# Reading an Antibody Interface on a Helical WXG100 Protein

The target is a WXG100 family type VII secretion target from Nocardia terpenica. The binder is an antibody Fv, one heavy-chain and one light-chain variable domain.

Target sequence: MSDDTSPPDIGGSEAGSRFRTVRLELFEVDGAGREVMTVATAVRKQLVQAETMVSALVAEWREPAAADFESEWDAIYRHGLACVQGLHTLGELLRSVAGAFDEADAEAAAALRGTSRRTPDPDLSENPQ

Starting binder: VH: EVQLVQSGAEVKKPGASVKVSCKASGYNFTNLIVYWVRQAPGQGLEWIGEIYPSDGFANFNEKFKSRATLTVDTSTSTAYLELSSLRSEDTAVYYCARRSITPYWGQGTLVTVSS VL: DIQMTQSPSSLSASVGDRVTITCKASQNIMYLLAWFQQKPGKAPKGLIRSSSVLLSGVPSRFSGSGSGTDFTLTISSLQPEDFATYYCQQMAFFPFTFGQGTKVEIK

Computed backbone of the complex, before any changes:
Amino acid sequence: MSDDTSPPDIGGSEAGSRFRTVRLELFEVDGAGREVMTVATAVRKQLVQAETMVSALVAEWREPAAADFESEWDAIYRHGLACVQGLHTLGELLRSVAGAFDEADAEAAAALRGTSRRTPDPDLSENPQ
Amino acid sequence: EVQLVQSGAEVKKPGASVKVSCKASGYNFTNLIVYWVRQAPGQGLEWIGEIYPSDGFANFNEKFKSRATLTVDTSTSTAYLELSSLRSEDTAVYYCARRSITPYWGQGTLVTVSS
Amino acid sequence: DIQMTQSPSSLSASVGDRVTITCKASQNIMYLLAWFQQKPGKAPKGLIRSSSVLLSGVPSRFSGSGSGTDFTLTISSLQPEDFATYYCQQMAFFPFTFGQGTKVEIK
Repeated sequence: MSDDTSPPDIGGSEAGSRFRTVRLELFEVDGAGREVMTVATAVRKQLVQAETMVSALVAEWREPAAADFESEWDAIYRHGLACVQGLHTLGELLRSVAGAFDEADAEAAAALRGTSRRTPDPDLSENPQ
Repeated sequence: EVQLVQSGAEVKKPGASVKVSCKASGYNFTNLIVYWVRQAPGQGLEWIGEIYPSDGFANFNEKFKSRATLTVDTSTSTAYLELSSLRSEDTAVYYCARRSITPYWGQGTLVTVSS
Repeated sequence: DIQMTQSPSSLSASVGDRVTITCKASQNIMYLLAWFQQKPGKAPKGLIRSSSVLLSGVPSRFSGSGSGTDFTLTISSLQPEDFATYYCQQMAFFPFTFGQGTKVEIK
């Protein structure tokens, strides 16, 4: 029974099944990217808030201990901010990779739908679409 | 008193490298971040990067990361910016500065890149 | 990169005037905004950090305010030594970008 079909459906062909599997993996990768960026944003907000408080404290404090504290805090803030920037970049990379694979899948799917003559009698119980 | 004294003006050809020094005195050099900013003639300020002298940890503007190197020599209390593969667009005054409640800037180093 | 847009690009004012300069960030930087003053041929001088924290040795006629994306530097009574170019800088995202500057000129 050549599907169908007809116009075309789930789980029919091996090619269609592979497309669905890849799309699920891409959805998960994109979701991981969004979550990483959310965490980076939250941590950045905390670091910036703390830097604001330290800046005000140091401006009023004139003891030698305040200079030592500012020095230690500067190191923590800059290392933390670099880490946050790295997480945000990782999140962007994950989403970019997912987008590139999704575009390739969409082009492949469009080519299959657009020219059913390209593959003689394809195994078509796949997602149309 | 705090001073940041930079090396003198440089004239370079495109493709060359330049290394600007920034000698600190009057404070504990390892305690405070040194950062670098440039200003092209008639233009605004551009942040290049920064270095923490105690451990050499550095952060860069990605625009410069492939061409810029930040180093320190704690025995001489001197920070260095090296910029390679110079282009005419790199013509600017280069400043070092320290971050603190009383920030200080070096006097600036003019780097001119011309053929 | 975070864009920092200052307004106005230049202004003319007289000694004794109240001057207001604004800086707008392209993203939320919370309070991490610094202000600098630069006179021709000189290195910049820090005025304010963390939006409103006045640096040591800066006259009290300078004040800063704002959070998020909109920030203001105010000079309550302009003095002859205040004619300069003013820059804002954000410190929440690498690279730590500057505004394009605001030139304050004598009227």

Every structure and every binding outcome here is the output of a computer model; nothing was measured at the bench. Residue numbers run sequentially along each chain as shown, not in an antibody numbering scheme.

The modelled site lies on the target's helices. Target R78 sits near the middle, with acidic E51, E70 and D74 close by. Small polar S55 and S71 lie towards the edges, and V48, V58, A59, L81 and A82 offer greasy surface. Each candidate below is compared with the reference, meaning the best design so far, which at first is the starting binder.

## Around target R78

Q: Could the light-chain F96→L replacement boost the binder's hold on the target?

A: No, it is predicted to reduce binding, and by a large margin. The reference stays. F96, in CDR-L3, packs against target R78 and L81. The model finds no reliable placement for L96, so its contacts can't be read. Leucine is greasy but has no aromatic ring, and that loss may matter beside R78.

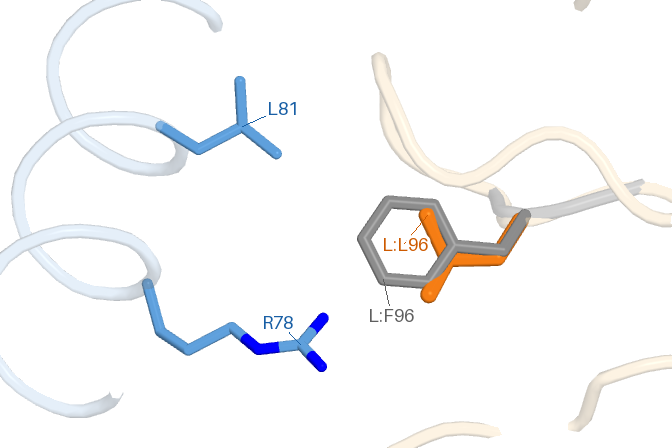
Light-chain F96→L beside target R78 and L81, laid onto the earlier pose: old side chain gray, new one orange, target residues blue. Here and below, any dashes link polar atoms that lie close in one sampled model; the text follows the consensus of the predictions, so the two can differ.

Q: With respect to the target, does the heavy-chain I33→Q variant bind more tightly than the reference?

A: No; predicted binding is far weaker, and the reference is kept. I33, in CDR-H1, packs on target R78. Q33 has no trustworthy modelled position. Glutamine swaps a greasy side chain for a polar one, which probably suits this packed spot poorly.

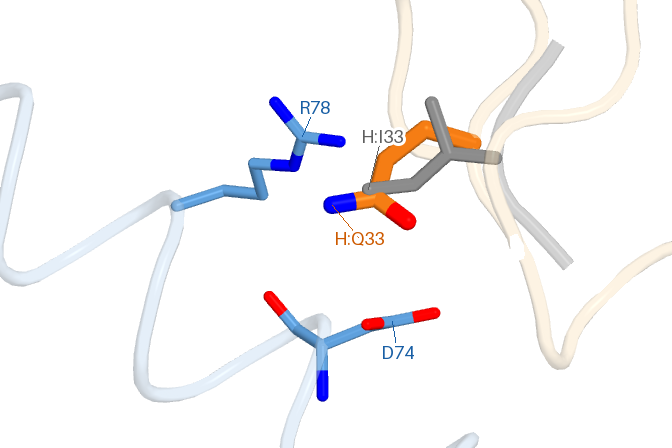
Heavy-chain I33→Q with target D74 and R78, laid onto the earlier pose.

Q: Claim: the heavy-chain N59→V variant is a better binder than the reference. Agree or disagree?

A: Disagree; the two are predicted to be about equal, so the reference doesn't change. N59, in CDR-H2, only grazes target R78 and A82, and V59 only grazes A82. Nearby, heavy-chain Y52 leaves A75, packs on R78 and hydrogen-bonds to its backbone. A side chain with so little contact probably has little to lose.

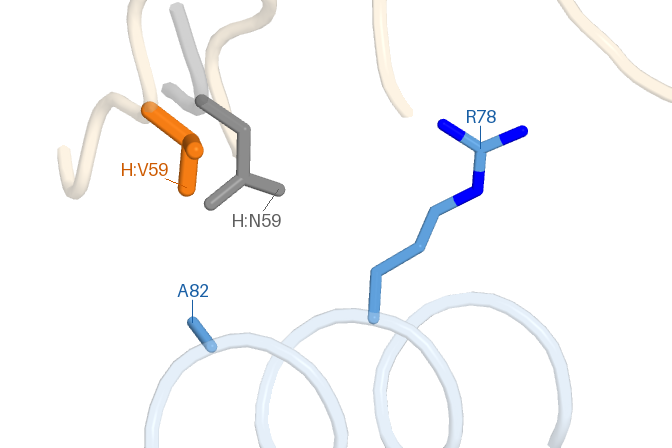
Heavy-chain N59→V with target R78 and A82.

## Towards target S71 and E70

Q: Could the heavy-chain N31→L replacement boost binding to the target?

A: No, it is predicted to reduce binding severely, and the reference stands. N31, in CDR-H1, packs on target S71 and hydrogen-bonds to it through its own backbone. L31 can't be placed with confidence. Leucine keeps a similar size but gives up polarity, perhaps a poor trade next to a serine.

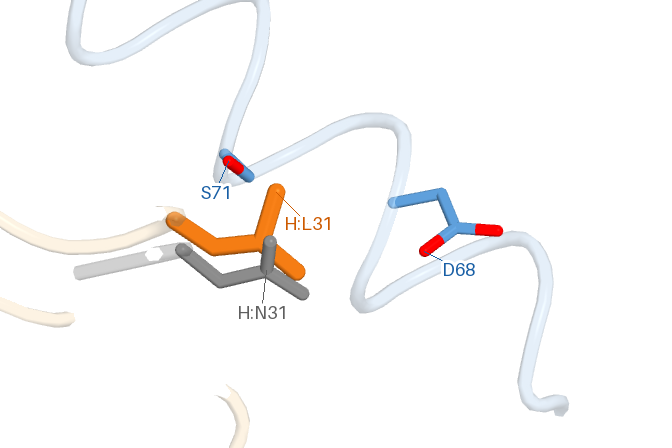
Heavy-chain N31→L with target D68 and S71, laid onto the earlier pose.

Q: Does the heavy-chain S100→D variant bind the target more tightly than the reference?

A: No; binding is predicted to be much weaker, and the reference is unchanged. S100, in CDR-H3, makes only slight contact with target E70. D100 gets no dependable placement. The likely problem is charge: aspartate brings a negative group towards an already acidic patch.

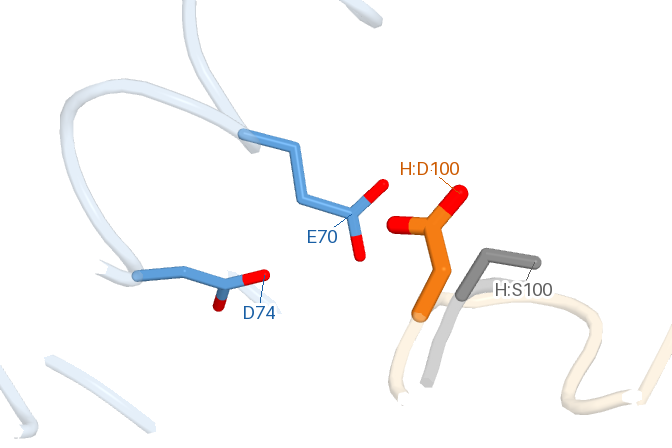
Heavy-chain S100→D with target E70 and D74, laid onto the earlier pose.

## Back to R78, L81 and S55

Q: Claim: the heavy-chain E50→W variant is a better binder than the reference. Agree or disagree?

A: Disagree; it is predicted to bind far worse, so the reference remains. E50, in CDR-H2, packs on target R78 and forms a salt bridge with it. The model has no convincing position for W50. Tryptophan is large and aromatic but carries no negative charge to pair with the arginine, which may explain the drop.

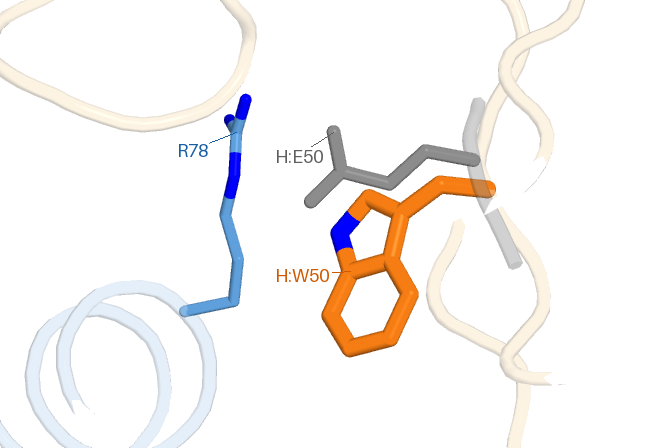
Heavy-chain E50→W with target R78, laid onto the earlier pose.

Q: Could the light-chain F94→Y replacement boost the binder's hold on the target?

A: No, the model expects it to weaken binding by a wide margin, and the reference holds. F94, in CDR-L3, packs on target L81 and A82. Y94 can't be located reliably. Tyrosine keeps the ring but adds a polar hydroxyl, which may be unwelcome against these greasy residues.

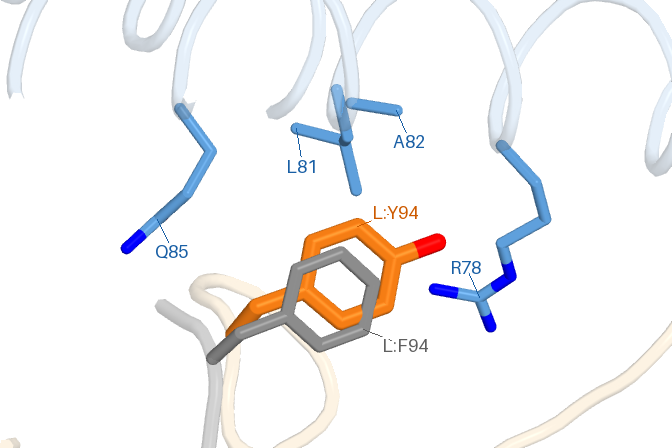
Light-chain F94→Y with target R78, L81, A82 and Q85.

Q: Does the light-chain S50→K variant bind the target more tightly than the reference?

A: No; binding is predicted to be weaker, and the reference carries on. S50, in CDR-L2, hydrogen-bonds to target S55. K50 has no clear modelled placement. Lysine is much longer than serine and charged, so it may not fit where a small polar group did.

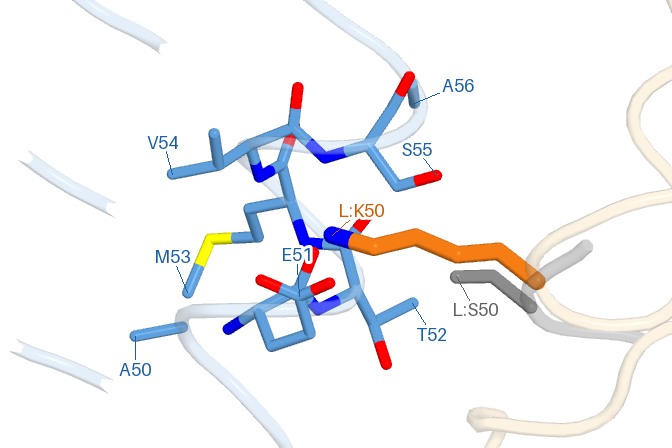
Light-chain S50→K with target residues A50 to A56, laid onto the earlier pose.

Q: Claim: the light-chain F94→S variant is a better binder than the reference. Agree or disagree?

A: Disagree; the prediction is much worse binding, and F94 stays in the reference. Its packing on target L81 and A82 has no readable successor, because S94 is not confidently placed. Serine is both small and polar, so it probably can't cover that greasy surface.

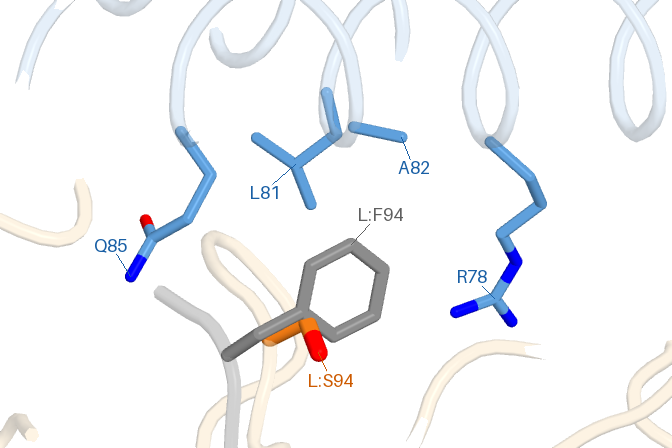
Light-chain F94→S with target R78, L81, A82 and Q85, laid onto the earlier pose.

## The acidic patch: E51, E70 and D74

Q: Could the heavy-chain R99→T replacement boost binding to the target?

A: Yes, it is predicted to boost binding, and T99 is carried into the new reference. R99, in CDR-H3, forms salt bridges with target E51 and D74 but also sits close to R78, which has the same charge. T99 gives up the salt bridges and hydrogen-bonds to D74. Relief from that repulsion may outweigh the lost attraction.

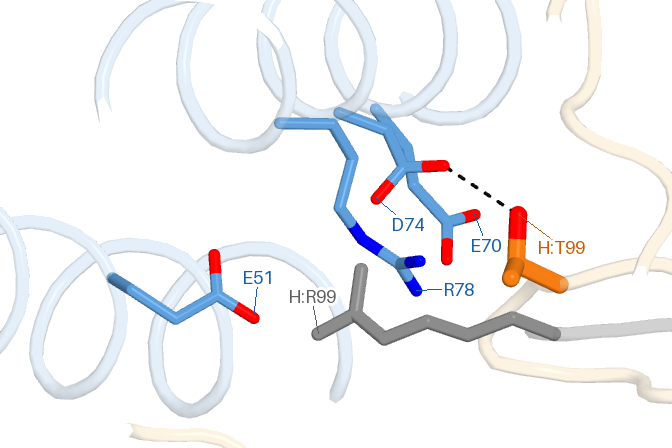
Heavy-chain R99→T with target E51, E70, D74 and R78.

Q: Does the heavy-chain L32→W variant bind the target more tightly than the reference?

A: Yes, it is predicted to bind more tightly, so W32 joins T99 in the reference. L32, in CDR-H1, packs on target S71 alone; W32 packs on A67, E70 and S71. The backbone hydrogen bond from heavy-chain N31 to S71 is lost. The bigger aromatic side chain probably pays for that with broader coverage.

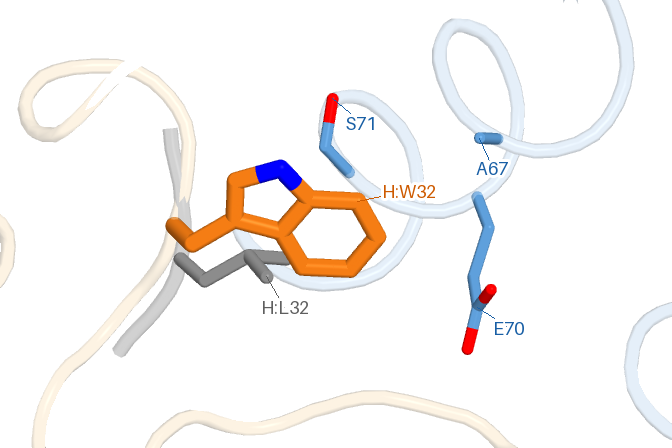
Heavy-chain L32→W with target A67, E70 and S71.

Q: Claim: the variant combining heavy-chain S100→D with light-chain F93→Y is a better binder than the reference. Agree or disagree?

A: Disagree; it is predicted to bind worse, and neither replacement is kept. The binder also settles in a different pose. S100, beside E70 in the starting design, becomes D100, which only skims target H88. F93, in CDR-L3, packs on R44, whereas Y93 packs on and hydrogen-bonds to D74 and R78. S100→D also did badly alone, in the starting design, but this pair can't show how much each change contributes.

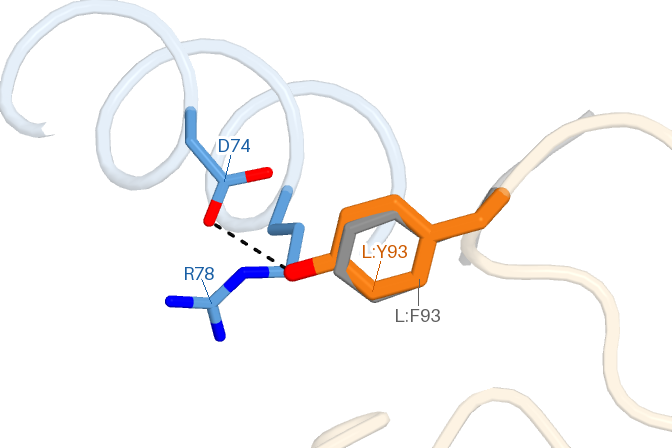
Light-chain F93→Y with target D74 and R78, the old binder laid onto the new pose.

Q: Could the heavy-chain T99→N replacement boost the binder's hold on the target?

A: No, binding is predicted to stay about level, and T99 remains in the reference. T99 hydrogen-bonds to target D74, while N99 merely brushes D74 and R78. Since both are small, polar and uncharged, the benefit at this position may come more from removing arginine than from threonine's own bond.

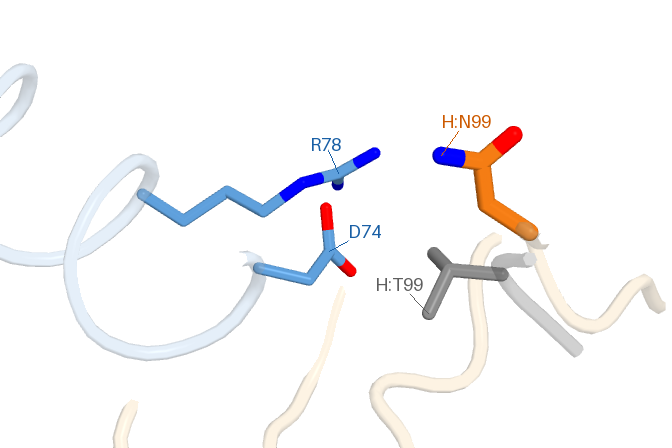
Heavy-chain T99→N with target D74 and R78.

Q: Does the light-chain R49→Y variant bind the target more tightly than the reference?

A: No; binding is predicted to be far weaker, and R49 stays. This framework residue forms salt bridges with target E51 and E70, and it packs on and hydrogen-bonds to S55. In the variant the whole pose changes, and Y49 packs on and hydrogen-bonds to T89 instead. Tyrosine has no positive charge to offer the two glutamates, a likely reason for the loss.

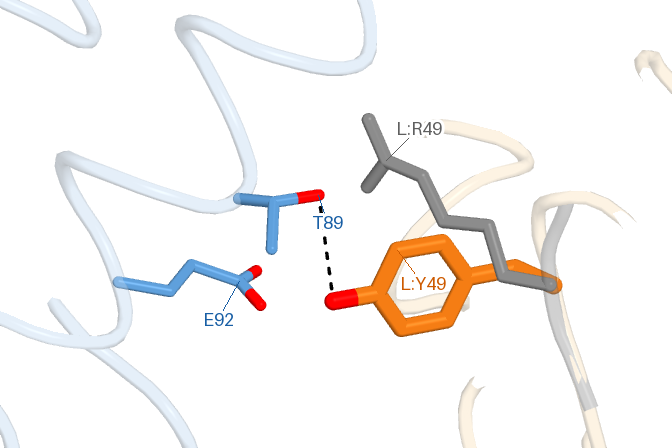
Light-chain R49→Y with target T89 and E92, the old binder laid onto the new pose.

## The K45 and V48 edge, and R78 again

Q: Claim: the variant combining heavy-chain N31→K with light-chain M30→Y is a better binder than the reference. Agree or disagree?

A: Agree, it is predicted to bind better, and both replacements enter the reference. In CDR-H1, residue 31 hardly meets target S71 either before or after. In CDR-L1, M30 packs on K45, V48 and Q49, while Y30 packs on K45 and V48 only. These contacts don't explain the gain, and the pair can't show which change earns it.

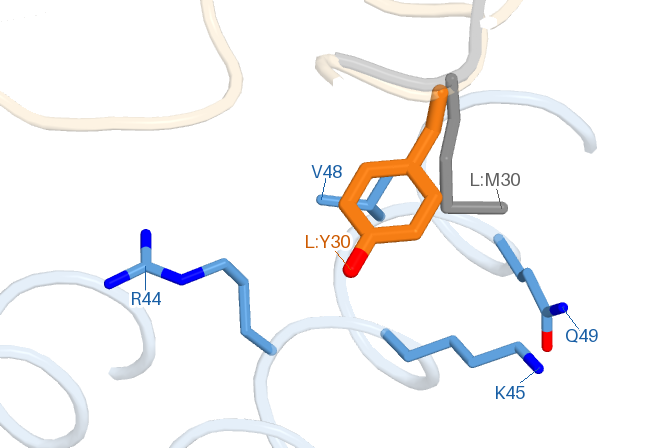
Light-chain M30→Y with target R44, K45, V48 and Q49.

Q: Could the heavy-chain I33→A replacement boost binding to the target?

A: No, it is predicted to reduce binding, so I33 is retained. A33 still packs on target R78, as I33 does. Around it, heavy-chain W32 gains D74 but loses A67, and light-chain F94 loses Q85. Alanine is greasy but small, so it probably fills the space less well.

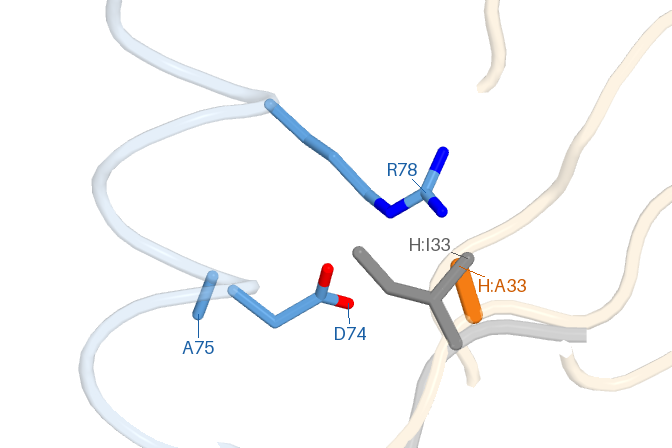
Heavy-chain I33→A with target D74, A75 and R78.

## The final design

The overall best is the reference carrying heavy-chain N31→K, L32→W and R99→T with light-chain M30→Y. It is predicted to bind far better than the starting binder, and its modelled interface is held with moderate confidence.

Final binder: VH: EVQLVQSGAEVKKPGASVKVSCKASGYNFTKWIVYWVRQAPGQGLEWIGEIYPSDGFANFNEKFKSRATLTVDTSTSTAYLELSSLRSEDTAVYYCARTSITPYWGQGTLVTVSS VL: DIQMTQSPSSLSASVGDRVTITCKASQNIYYLLAWFQQKPGKAPKGLIRSSSVLLSGVPSRFSGSGSGTDFTLTISSLQPEDFATYYCQQMAFFPFTFGQGTKVEIK

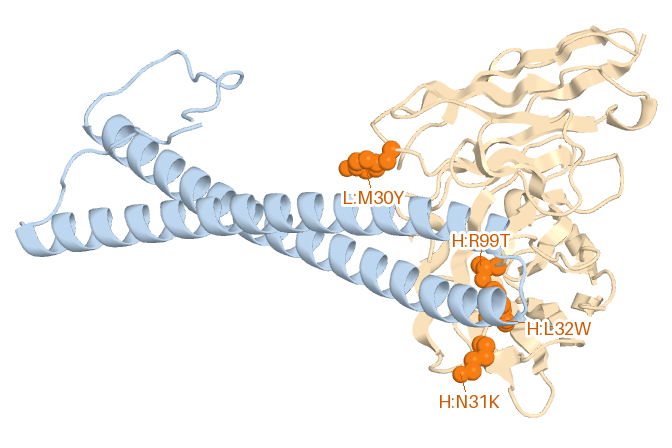
The whole final complex, target pale blue and binder pale orange, with side chains that differ from the start as orange spheres.

## What this target wants from a binder

The predictions favor a binder that treats target R78 as a centerpiece. That means an acidic side chain at heavy-chain 50, a greasy one of isoleucine's size at heavy-chain 33, and phenylalanine at light-chain 96. Leucine, glutamine, alanine and tryptophan all fall short where tried at these positions.

Beside L81 and A82, light-chain 94 favors phenylalanine; a hydroxyl on the ring or a shrink to serine is predicted to cost a great deal. Near E51 and E70, light-chain R49 looks valuable for its positive charge. Positive charge doesn't help everywhere, though: heavy-chain 99, close to R78, is predicted to do better with a small neutral polar residue, and light-chain 50, facing S55, favors serine over lysine.

Heavy-chain 32 favors a broad aromatic over A67, E70 and S71. An aspartate at heavy-chain 100 is best avoided, with the caution that one of its two tests included another change. Heavy-chain 59 seems tolerant. Lysine at heavy-chain 31 and tyrosine at light-chain 30 look favorable together, but their separate effects remain unknown; leucine at heavy-chain 31 is predicted to be harmful.